Designing a nanobody against a YCII-related protein

How does a binder grip a surface that is both oily and acidic? Nonpolar side chains are best buried, while carboxylates are costly to take out of water, and our site has them side by side. It belongs to a YCII-related domain-containing protein from Jiangella asiatica.

Here is the target sequence, possibly one domain of the protein: MTQYAVLIYEREAPGGTAPELPPEVIAAHEKLPERIVAAGGREVGGLALEPSSTATSIRGDLVTDGPFIETKEVLAGVFIIEARDLDHAIELARMTPIVDGGVEVRPLLGLDFQGLS

And here is the starting nanobody: EVQLVESGGGLVQAGDSLRLSCTASGRLSSNYQMAWFRQAPGKEREFVSVIRTLGSTTDYADSVRGRFSISADSAKNTVYLQMNSLKPEDTAVYYCAVLNYRSSYIYTGEEYYSHWGQGTQVTVSS

Folding the sequences together gives this model.
Amino acid sequence: MTQYAVLIYEREAPGGTAPELPPEVIAAHEKLPERIVAAGGREVGGLALEPSSTATSIRGDLVTDGPFIETKEVLAGVFIIEARDLDHAIELARMTPIVDGGVEVRPLLGLDFQGLS
Amino acid sequence: EVQLVESGGGLVQAGDSLRLSCTASGRLSSNYQMAWFRQAPGKEREFVSVIRTLGSTTDYADSVRGRFSISADSAKNTVYLQMNSLKPEDTAVYYCAVLNYRSSYIYTGEEYYSHWGQGTQVTVSS
């Protein structure tokens, strides 16, 4: 089993308001861990991010407000899966419930969480 | 499936305090939202307060801001609503609800909440 990051990108609502959530997206999210296991994978962990308006970017000595790359679809979170290979990781990642956006799958070089409890 | 149990309701006088509890059981994501809604006789159910458990972000309806305080004990999957300076207008059935979805945003509309408790009665006499 190899580890993959699933990077979640979503379009933010104008004015920074909470986007509408279709009921099917909520239901899919609740079932996602079970579906991953049923398909022979495992979710290792994950993190969700505050809206991109809270981001701070640092370039050398320069500190600026906002995300590093301005895009319509911004990084909203990451979760880590275990899969047999990339094709399997893509199969698992396609299960990710997305309101308006998509996911990027990328192999991990490693996972190192020091002092995490 | 997620189940919710409210407790702490009762009959009190205006100016009193009450603390409501809501305990969730079942499979919850690491960053779910728990909210309190209330329904007075003859009125539509309305938002009271919400907490996003990871990061402890909160929001309140204007009618309770400054009097009510929401908090979470994530180890017990329990959320508390401390209700101070109660008024007769606070008389209602109080429902807790869960949005089991990892979101960067707080949601205050009841339509987003898929799991609901049975409610606990709060009655505030003048």
């Amino acid at each position: 089993m190899t580890q993959y990051a699933v990077l979640i990108y979503e379009r933010e609502a104008p004015g920074g308001t909470a986007p509408e959530l279709p009921p099917e997206v909520i239901a899919a999210h609740e079932k996602l861990p079970e579906r991953i296991v049923a398909a022979g994978g495992r979710e290792v962990g994950g993190l969700a991010l505050e809206p991109s308006s809270t981001a701070t970017s640092i370039r050398g000595d320069l500190v600026t407000d906002g995300p590093f790359i301005e895009t319509k679809e911004v990084l909203a979170g990451v979760f880590i899966i275990e899969a047999r290979d990339l094709d399997h990781a893509i199969e698992l990642a396609r299960m990710t419930p997305i309101v308006d956006g998509g996911v990027e799958v990328r192999p991990l070089l490693g996972l190192d969480f020091q002092g995490l409890s | 499936e997620v189940q919710l149990v409210e407790s702490g309701g009762g009959l009190v006088q205006a100016g009193d305090s009450l603390r409501l509890s809501c305990t969730a059981s079942g499979r919850l994501s690491s960053n779910y939202q728990m909210a309190w809604f209330r329904q007075a006789p003859g009125k539509e159910r309305e938002f009271v307060s919400v907490i996003r458990t990871l990061g402890s972000t909160t929001d309140y309806a204007d009618s309770v801001r400054g009097r009510f305080s929401i908090s979470a004990d994530s180890a017990k999957n329990t959320v508390y609503l401390q209700m101070n300076s109660l008024k007769p207008e606070d008389t209602a059935v109080y429902y807790c609800a869960v949005l089991n979805y990892r979101s960067s945003y707080i949601y205050t509309g009841e339509e987003y909440y898929s799991h609901w408790g049975q409610g606990t009665q709060v009655t505030v006499s003048s």

Numbering runs sequentially along each chain, with no antibody scheme. Every structure and binding effect we discuss is computed, and none is measured.

At the start, the binder's CDR3 loop makes nearly all the contacts. It lies against a target loop around Ala18 to Leu21, a helix bearing Ile26, His29 and Glu30, and a patch near Pro51. Each round tests a substitution on the best design so far, the incumbent.

Round 1. We begin in CDR3 with Y107F. The tyrosine rests against target Ala18, Pro19 and Leu21, and hydrogen-bonds to the Pro19 backbone. With this substitution, the complex is predicted to be about as stable as before, so tyrosine stays. The binder shifts, and phenylalanine settles against target Ile26. The hydroxyl seems dispensable in this design, perhaps because the rearranged contacts compensate.

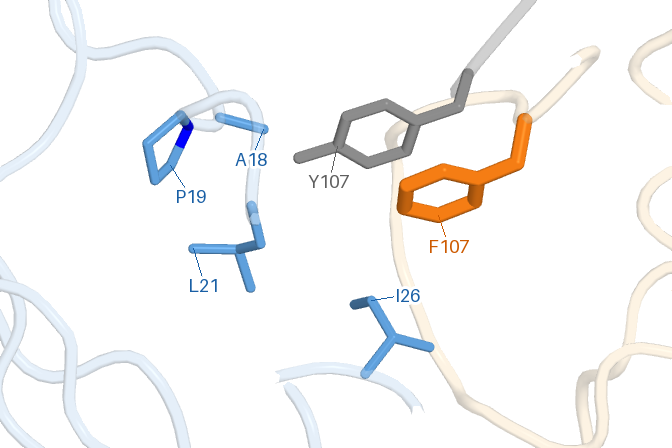
Y107F, with the old side chain in gray, the new one in orange, and target Ala18, Pro19, Leu21 and Ile26 in blue. Here and below, any dashes link polar atoms that lie close in one sampled model; some don't hold up in repeat predictions, and the text doesn't count them.

Round 2. S104Y enlarges a CDR3 serine that hydrogen-bonds to the backbone of target Leu49 and touches Glu50 and Pro51. Against the incumbent, the variant roughly ties on predicted affinity and is set aside. The ring keeps the Glu50 and Pro51 contacts and reaches target Ala18, but the hydrogen bond goes and the binder moves. The gains and losses may simply cancel.

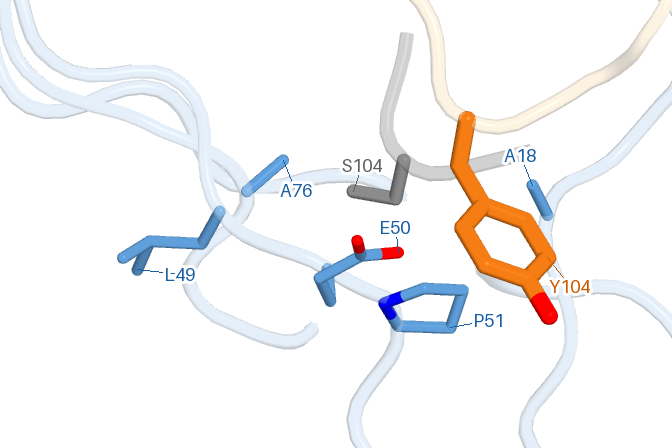
S104Y beside target Ala18, Leu49, Glu50 and Pro51.

Round 3. Y105R replaces a CDR3 tyrosine lying against target Thr17, Ala18, Pro19 and Pro51. The binding prediction is a large gain, and this variant becomes the incumbent. Arginine hydrogen-bonds to the target's Ala18 backbone, lies along Pro19 and Glu20, and forms a salt bridge with Glu20. The whole binder also resettles, giving up some contacts while its Tyr101 reaches target Ile26 and its Tyr107 bonds to the target's Leu21 backbone. The benefit could come from the charge, or from a better fit once the ring is gone.

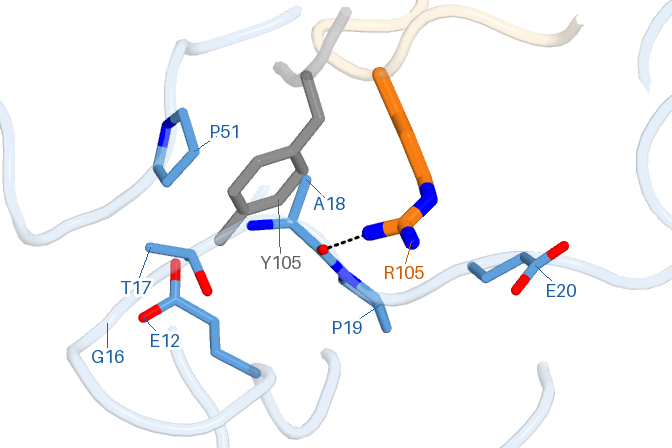
Y105R among target Thr17, Ala18, Pro19, Glu20 and Pro51.

Round 4. E111L removes a negative charge from CDR3, where the glutamate touches target Pro23. If the binder takes on this leucine, the modelled complex is about equally stable, and we keep glutamate. Leucine touches the same proline. That suggests the contact needs only some side-chain carbon, which both residues supply.

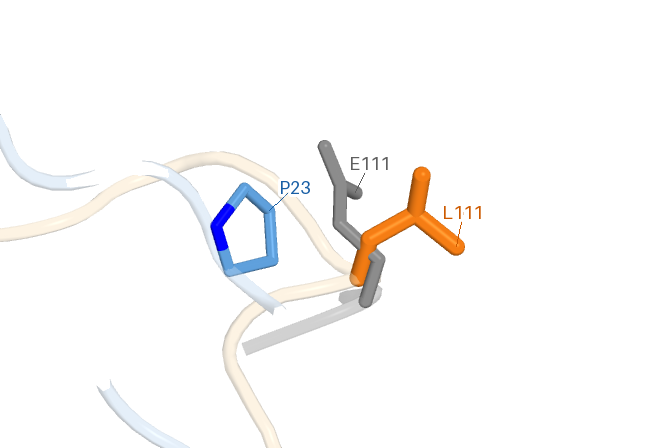
E111L next to target Pro23.

Round 5. Y112N shrinks a CDR3 tyrosine that covers target Pro23 and Ile26 and hydrogen-bonds to the Leu21 backbone. The variant loses heavily to the incumbent on computed affinity and is dropped. Asparagine retains only the Ile26 contact. It can form hydrogen bonds, but probably lacks the reach and the broad face that let tyrosine span both loop and helix.

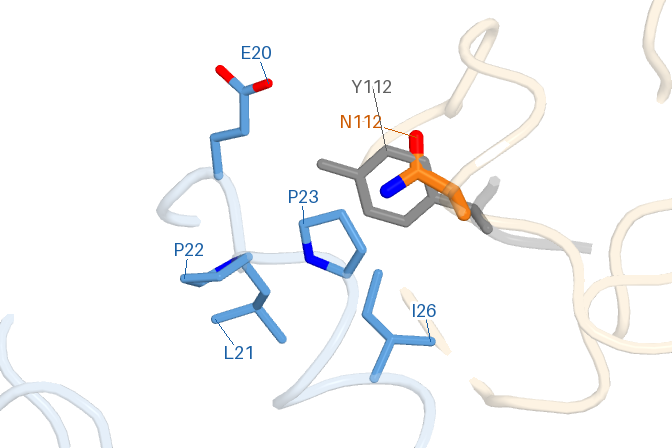
Y112N with target Leu21, Pro23 and Ile26.

Round 6. Y107K returns to binder Tyr107, which now leans on target Ile26 and bonds to the Leu21 backbone. The computed verdict on binding is a large loss, so tyrosine remains. The variant cannot be placed reliably on the target, leaving no new contacts to inspect. Since phenylalanine is tolerated in the starting design, a reasonable inference is that this nonpolar patch prefers a ring to a flexible, charged chain.

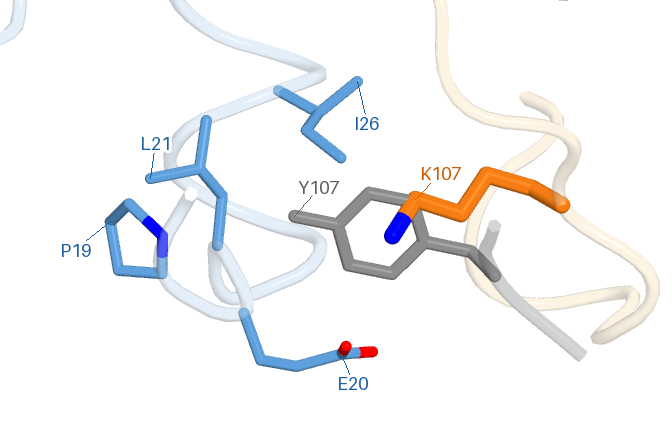
Y107K with target Pro19, Glu20, Leu21 and Ile26.

Round 7. R105L exchanges the binder's arginine, with its bond to target Ala18, its contact with Pro19 and its salt bridge to Glu20, for a hydrocarbon. The complex is expected to be about as stable as before, and arginine stays. Leucine sits against target Ala18 and Glu20 with neither polar interaction. So we should refine our reading of round 3: the salt bridge looks optional, and replacing the ring may matter more.

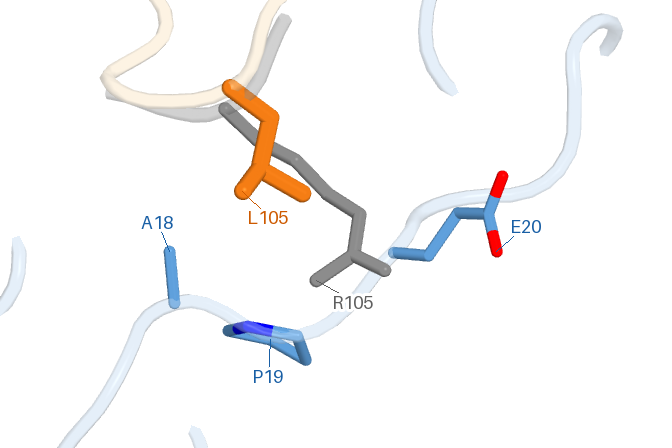
R105L against target Ala18, Pro19 and Glu20.

Round 8. S114I alters a CDR3 serine that hydrogen-bonds to target Glu30. On predicted affinity, the variant comes out about level with the incumbent and is not adopted. Isoleucine touches target Ala27 and Glu30, while binder His115 picks up a hydrogen bond to Glu30. The new packing and the neighbor's bond plausibly make up for the missing hydroxyl.

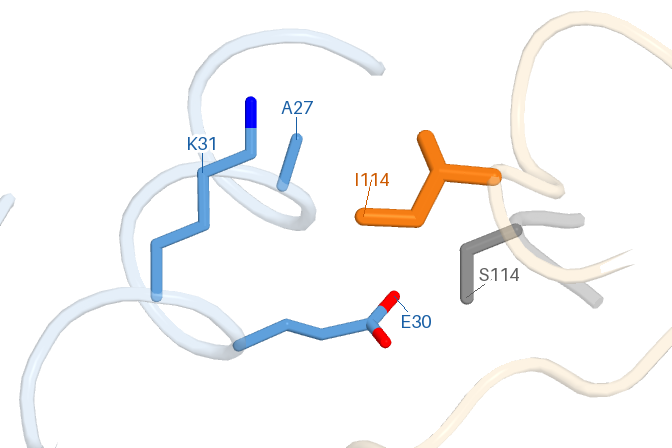
S114I near target Ala27, Glu30 and Lys31.

Round 9. N100P puts proline into CDR3, where the asparagine's backbone hydrogen-bonds to target Glu30. The prediction for binding is essentially no change, so asparagine is retained. Proline, which has no backbone NH to donate, simply rests against Glu30, and binder Leu99 loses touch with target Ile26. Either those interactions are worth little, or a stiffer loop offsets their loss.

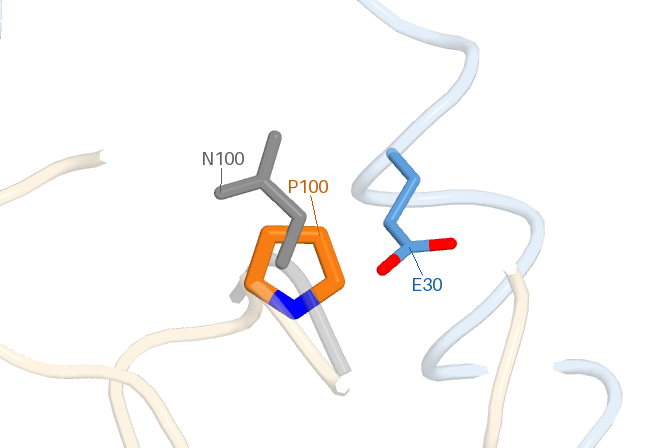
N100P beside target Glu30.

Round 10. R105G strips away the binder side chain that engages target Ala18, Pro19 and Glu20. Given this substitution, the modelled complex is less stable, and the incumbent stands. Glycine makes no lasting contact, and binder Ser104 comes away from target Pro51. Removing the original ring is evidently not enough. The position seems to need a side chain to lay against the target loop, and glycine may also loosen CDR3.

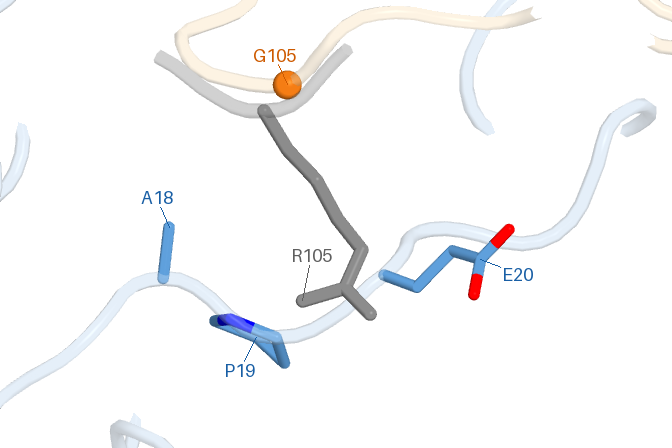
R105G with target Ala18, Pro19 and Glu20.

Round 11. H115Y changes a histidine at the end of CDR3 that has no persistent target contact in the incumbent. The variant wins on predicted affinity, and we carry Tyr115 forward along with Arg105. Yet the tyrosine only grazes target Glu30, and the contacts do not explain the improvement.

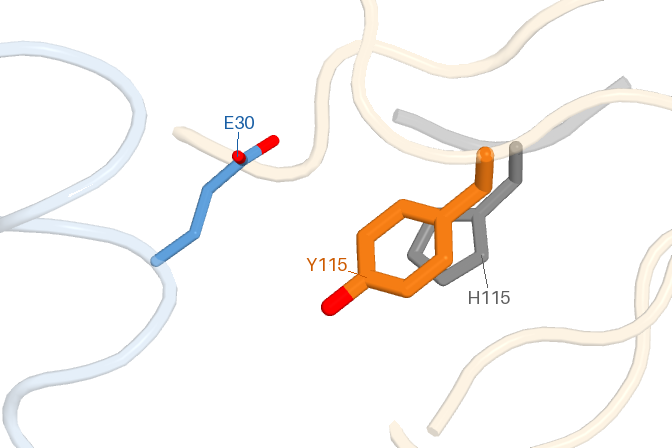
H115Y near target Glu30.

Round 12. N100D turns an amide into a carboxylate of almost the same shape. The binder's asparagine currently touches target Glu30 and bonds to it through the backbone. The modelled effect on binding is a large loss, and asparagine stays. Aspartate keeps the backbone bond, but binder Tyr107 and Tyr112 lose their present hydrogen bonds, to target Leu21 and Glu20 respectively. With neutral proline tolerated here, the likely cause is repulsion from Glu30 that unsettles the rest of the loop.

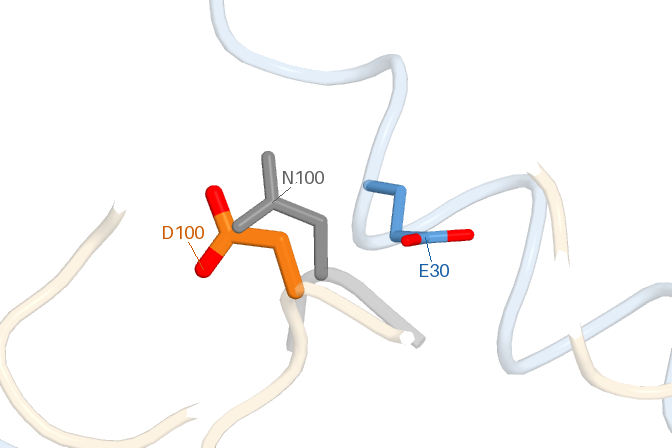
N100D beside target Glu30.

Round 13. S29R takes us to CDR1, where the serine has no regular partner on the target. Once the binder acquires arginine, the complex is predicted to be more stable, and this becomes the incumbent. Arg29 forms a salt bridge with target Glu43, and binder Tyr101 gains contact with target Leu21. A long, positive side chain apparently recruits a carboxylate that serine cannot reach.

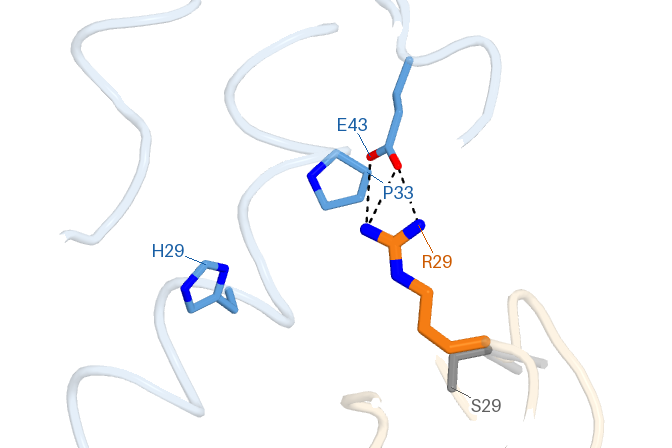
S29R with target His29, Pro33 and Glu43.

Round 14. R29D reverses the charge of the binder residue paired with target Glu43. Against the incumbent, the variant falls far behind on computed affinity and is discarded. Aspartate finds no stable partner, and the binder's Tyr101, Tyr107 and Tyr112 all lose interactions with the target loop at Glu20 and Leu21. Attraction has probably become repulsion, with effects that spread to CDR3.

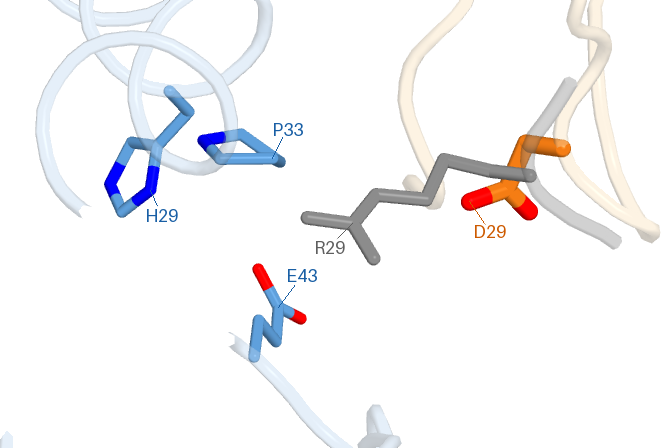
R29D with target His29, Pro33 and Glu43.

Round 15. S104V places a branched, nonpolar residue where the binder's serine now touches only target Pro51. The binding forecast is a loss, so serine remains. Valine touches both Pro51 and target Ala18, while binder Tyr101 parts from target Leu21. Size alone is an unlikely reason, because the larger tyrosine is tolerated in the starting design. Branching close to the backbone may instead disturb the loop's shape.

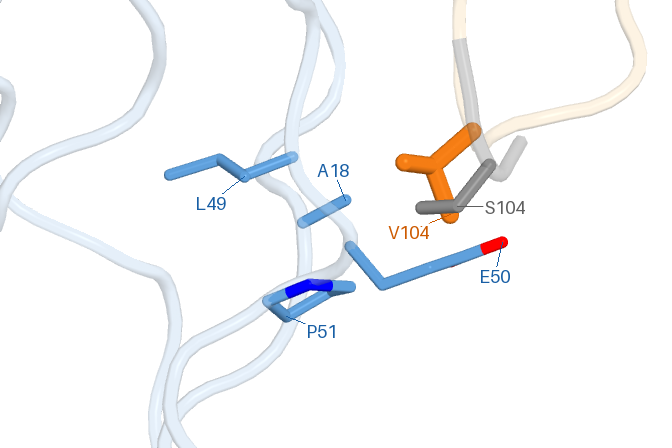
S104V beside target Ala18, Leu49, Glu50 and Pro51.

Round 16. R105I replaces a binder arginine that, in this incumbent, bonds to the target's Ala18 backbone and lies along Pro19 and Glu20 without a salt bridge. With isoleucine, the computed stability of the complex is about the same, and we keep arginine. Isoleucine contacts Ala18 and Glu20 as leucine does, although binder Tyr112 loses its bond to Glu20. Again, aliphatic packing seems sufficient here.

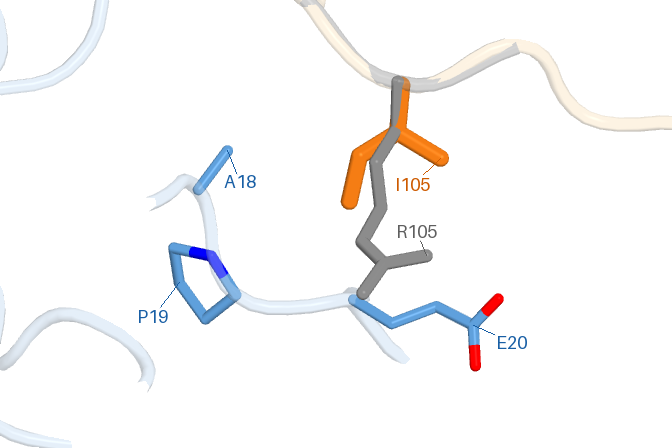
R105I against target Ala18, Pro19 and Glu20.

Round 17. R52M removes the charge from a CDR2 residue that forms a salt bridge with target Glu50. The variant about matches the incumbent on predicted affinity and is not carried forward. Methionine makes no sustained contact, so the bridge appears to add little. Perhaps its attraction only just repays the cost of drawing two charges away from water.

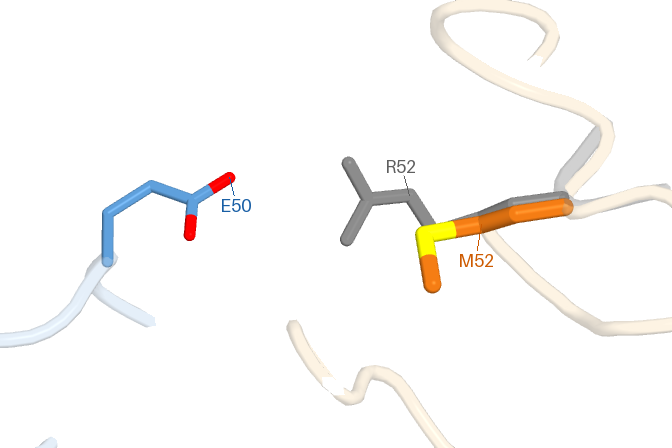
R52M near target Glu50.

Round 18. R29L puts a neutral hydrocarbon in place of the CDR1 arginine that pairs with target Glu43. The predicted result for binding is a loss, and arginine stays. Leucine has no consistent contact with the target. Serine and leucine both trail arginine, and aspartate trails it badly, which is the pattern we would expect if charge matters at this position.

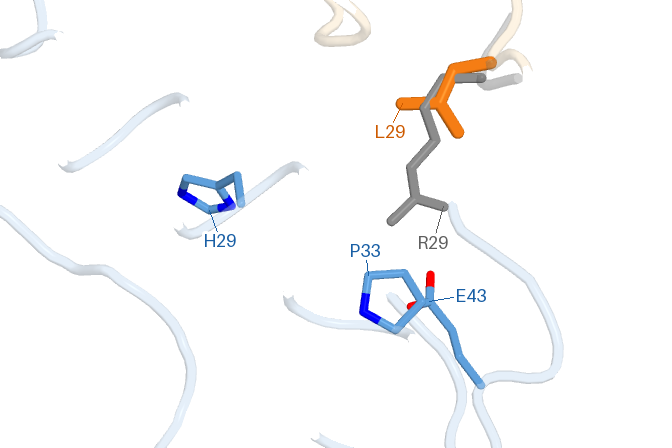
R29L with target His29, Pro33 and Glu43.

The best design overall is S29R+Y105R+H115Y. It is predicted to bind far better than the starting nanobody, and its interface is modelled with confidence.

Here is its sequence: EVQLVESGGGLVQAGDSLRLSCTASGRLRSNYQMAWFRQAPGKEREFVSVIRTLGSTTDYADSVRGRFSISADSAKNTVYLQMNSLKPEDTAVYYCAVLNYRSSRIYTGEEYYSYWGQGTQVTVSS

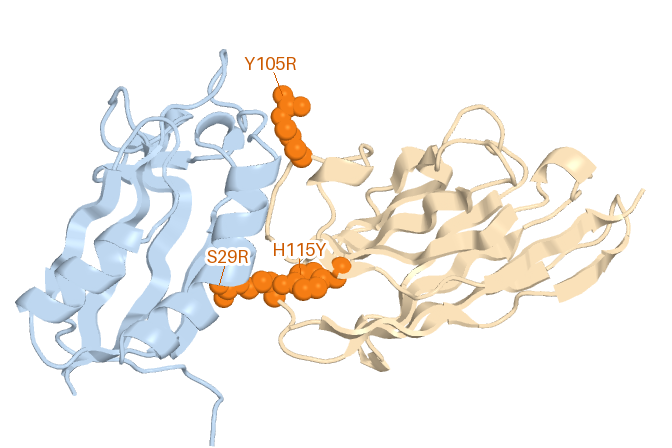
The whole final complex, with the target in pale blue, the binder in pale orange and the S29R+Y105R+H115Y side chains as orange spheres.

So what does this target want from a binder? The predictions favor aromatic cover for its nonpolar patch at Leu21, Pro23 and Ile26. Binder Tyr107 and Tyr112 supply that cover, alongside the untested Tyr101. They also favor arginine at binder position 29, facing target Glu43, and a substantial, nonaromatic side chain at binder position 105, where arginine, leucine and isoleucine do about equally well. Tyrosine is preferred to histidine at binder position 115, for reasons that remain unclear, while positions 52, 111 and 114 each tolerate the nonpolar replacement tried.

On the binder, the predictions argue against aspartate at 29 or 100, where it faces a target glutamate, and against lysine at 107, asparagine at 112, glycine or tyrosine at 105, and valine at 104. Acidic as this site is, they favor positive charge only where it is well placed, with the aromatic contacts kept intact.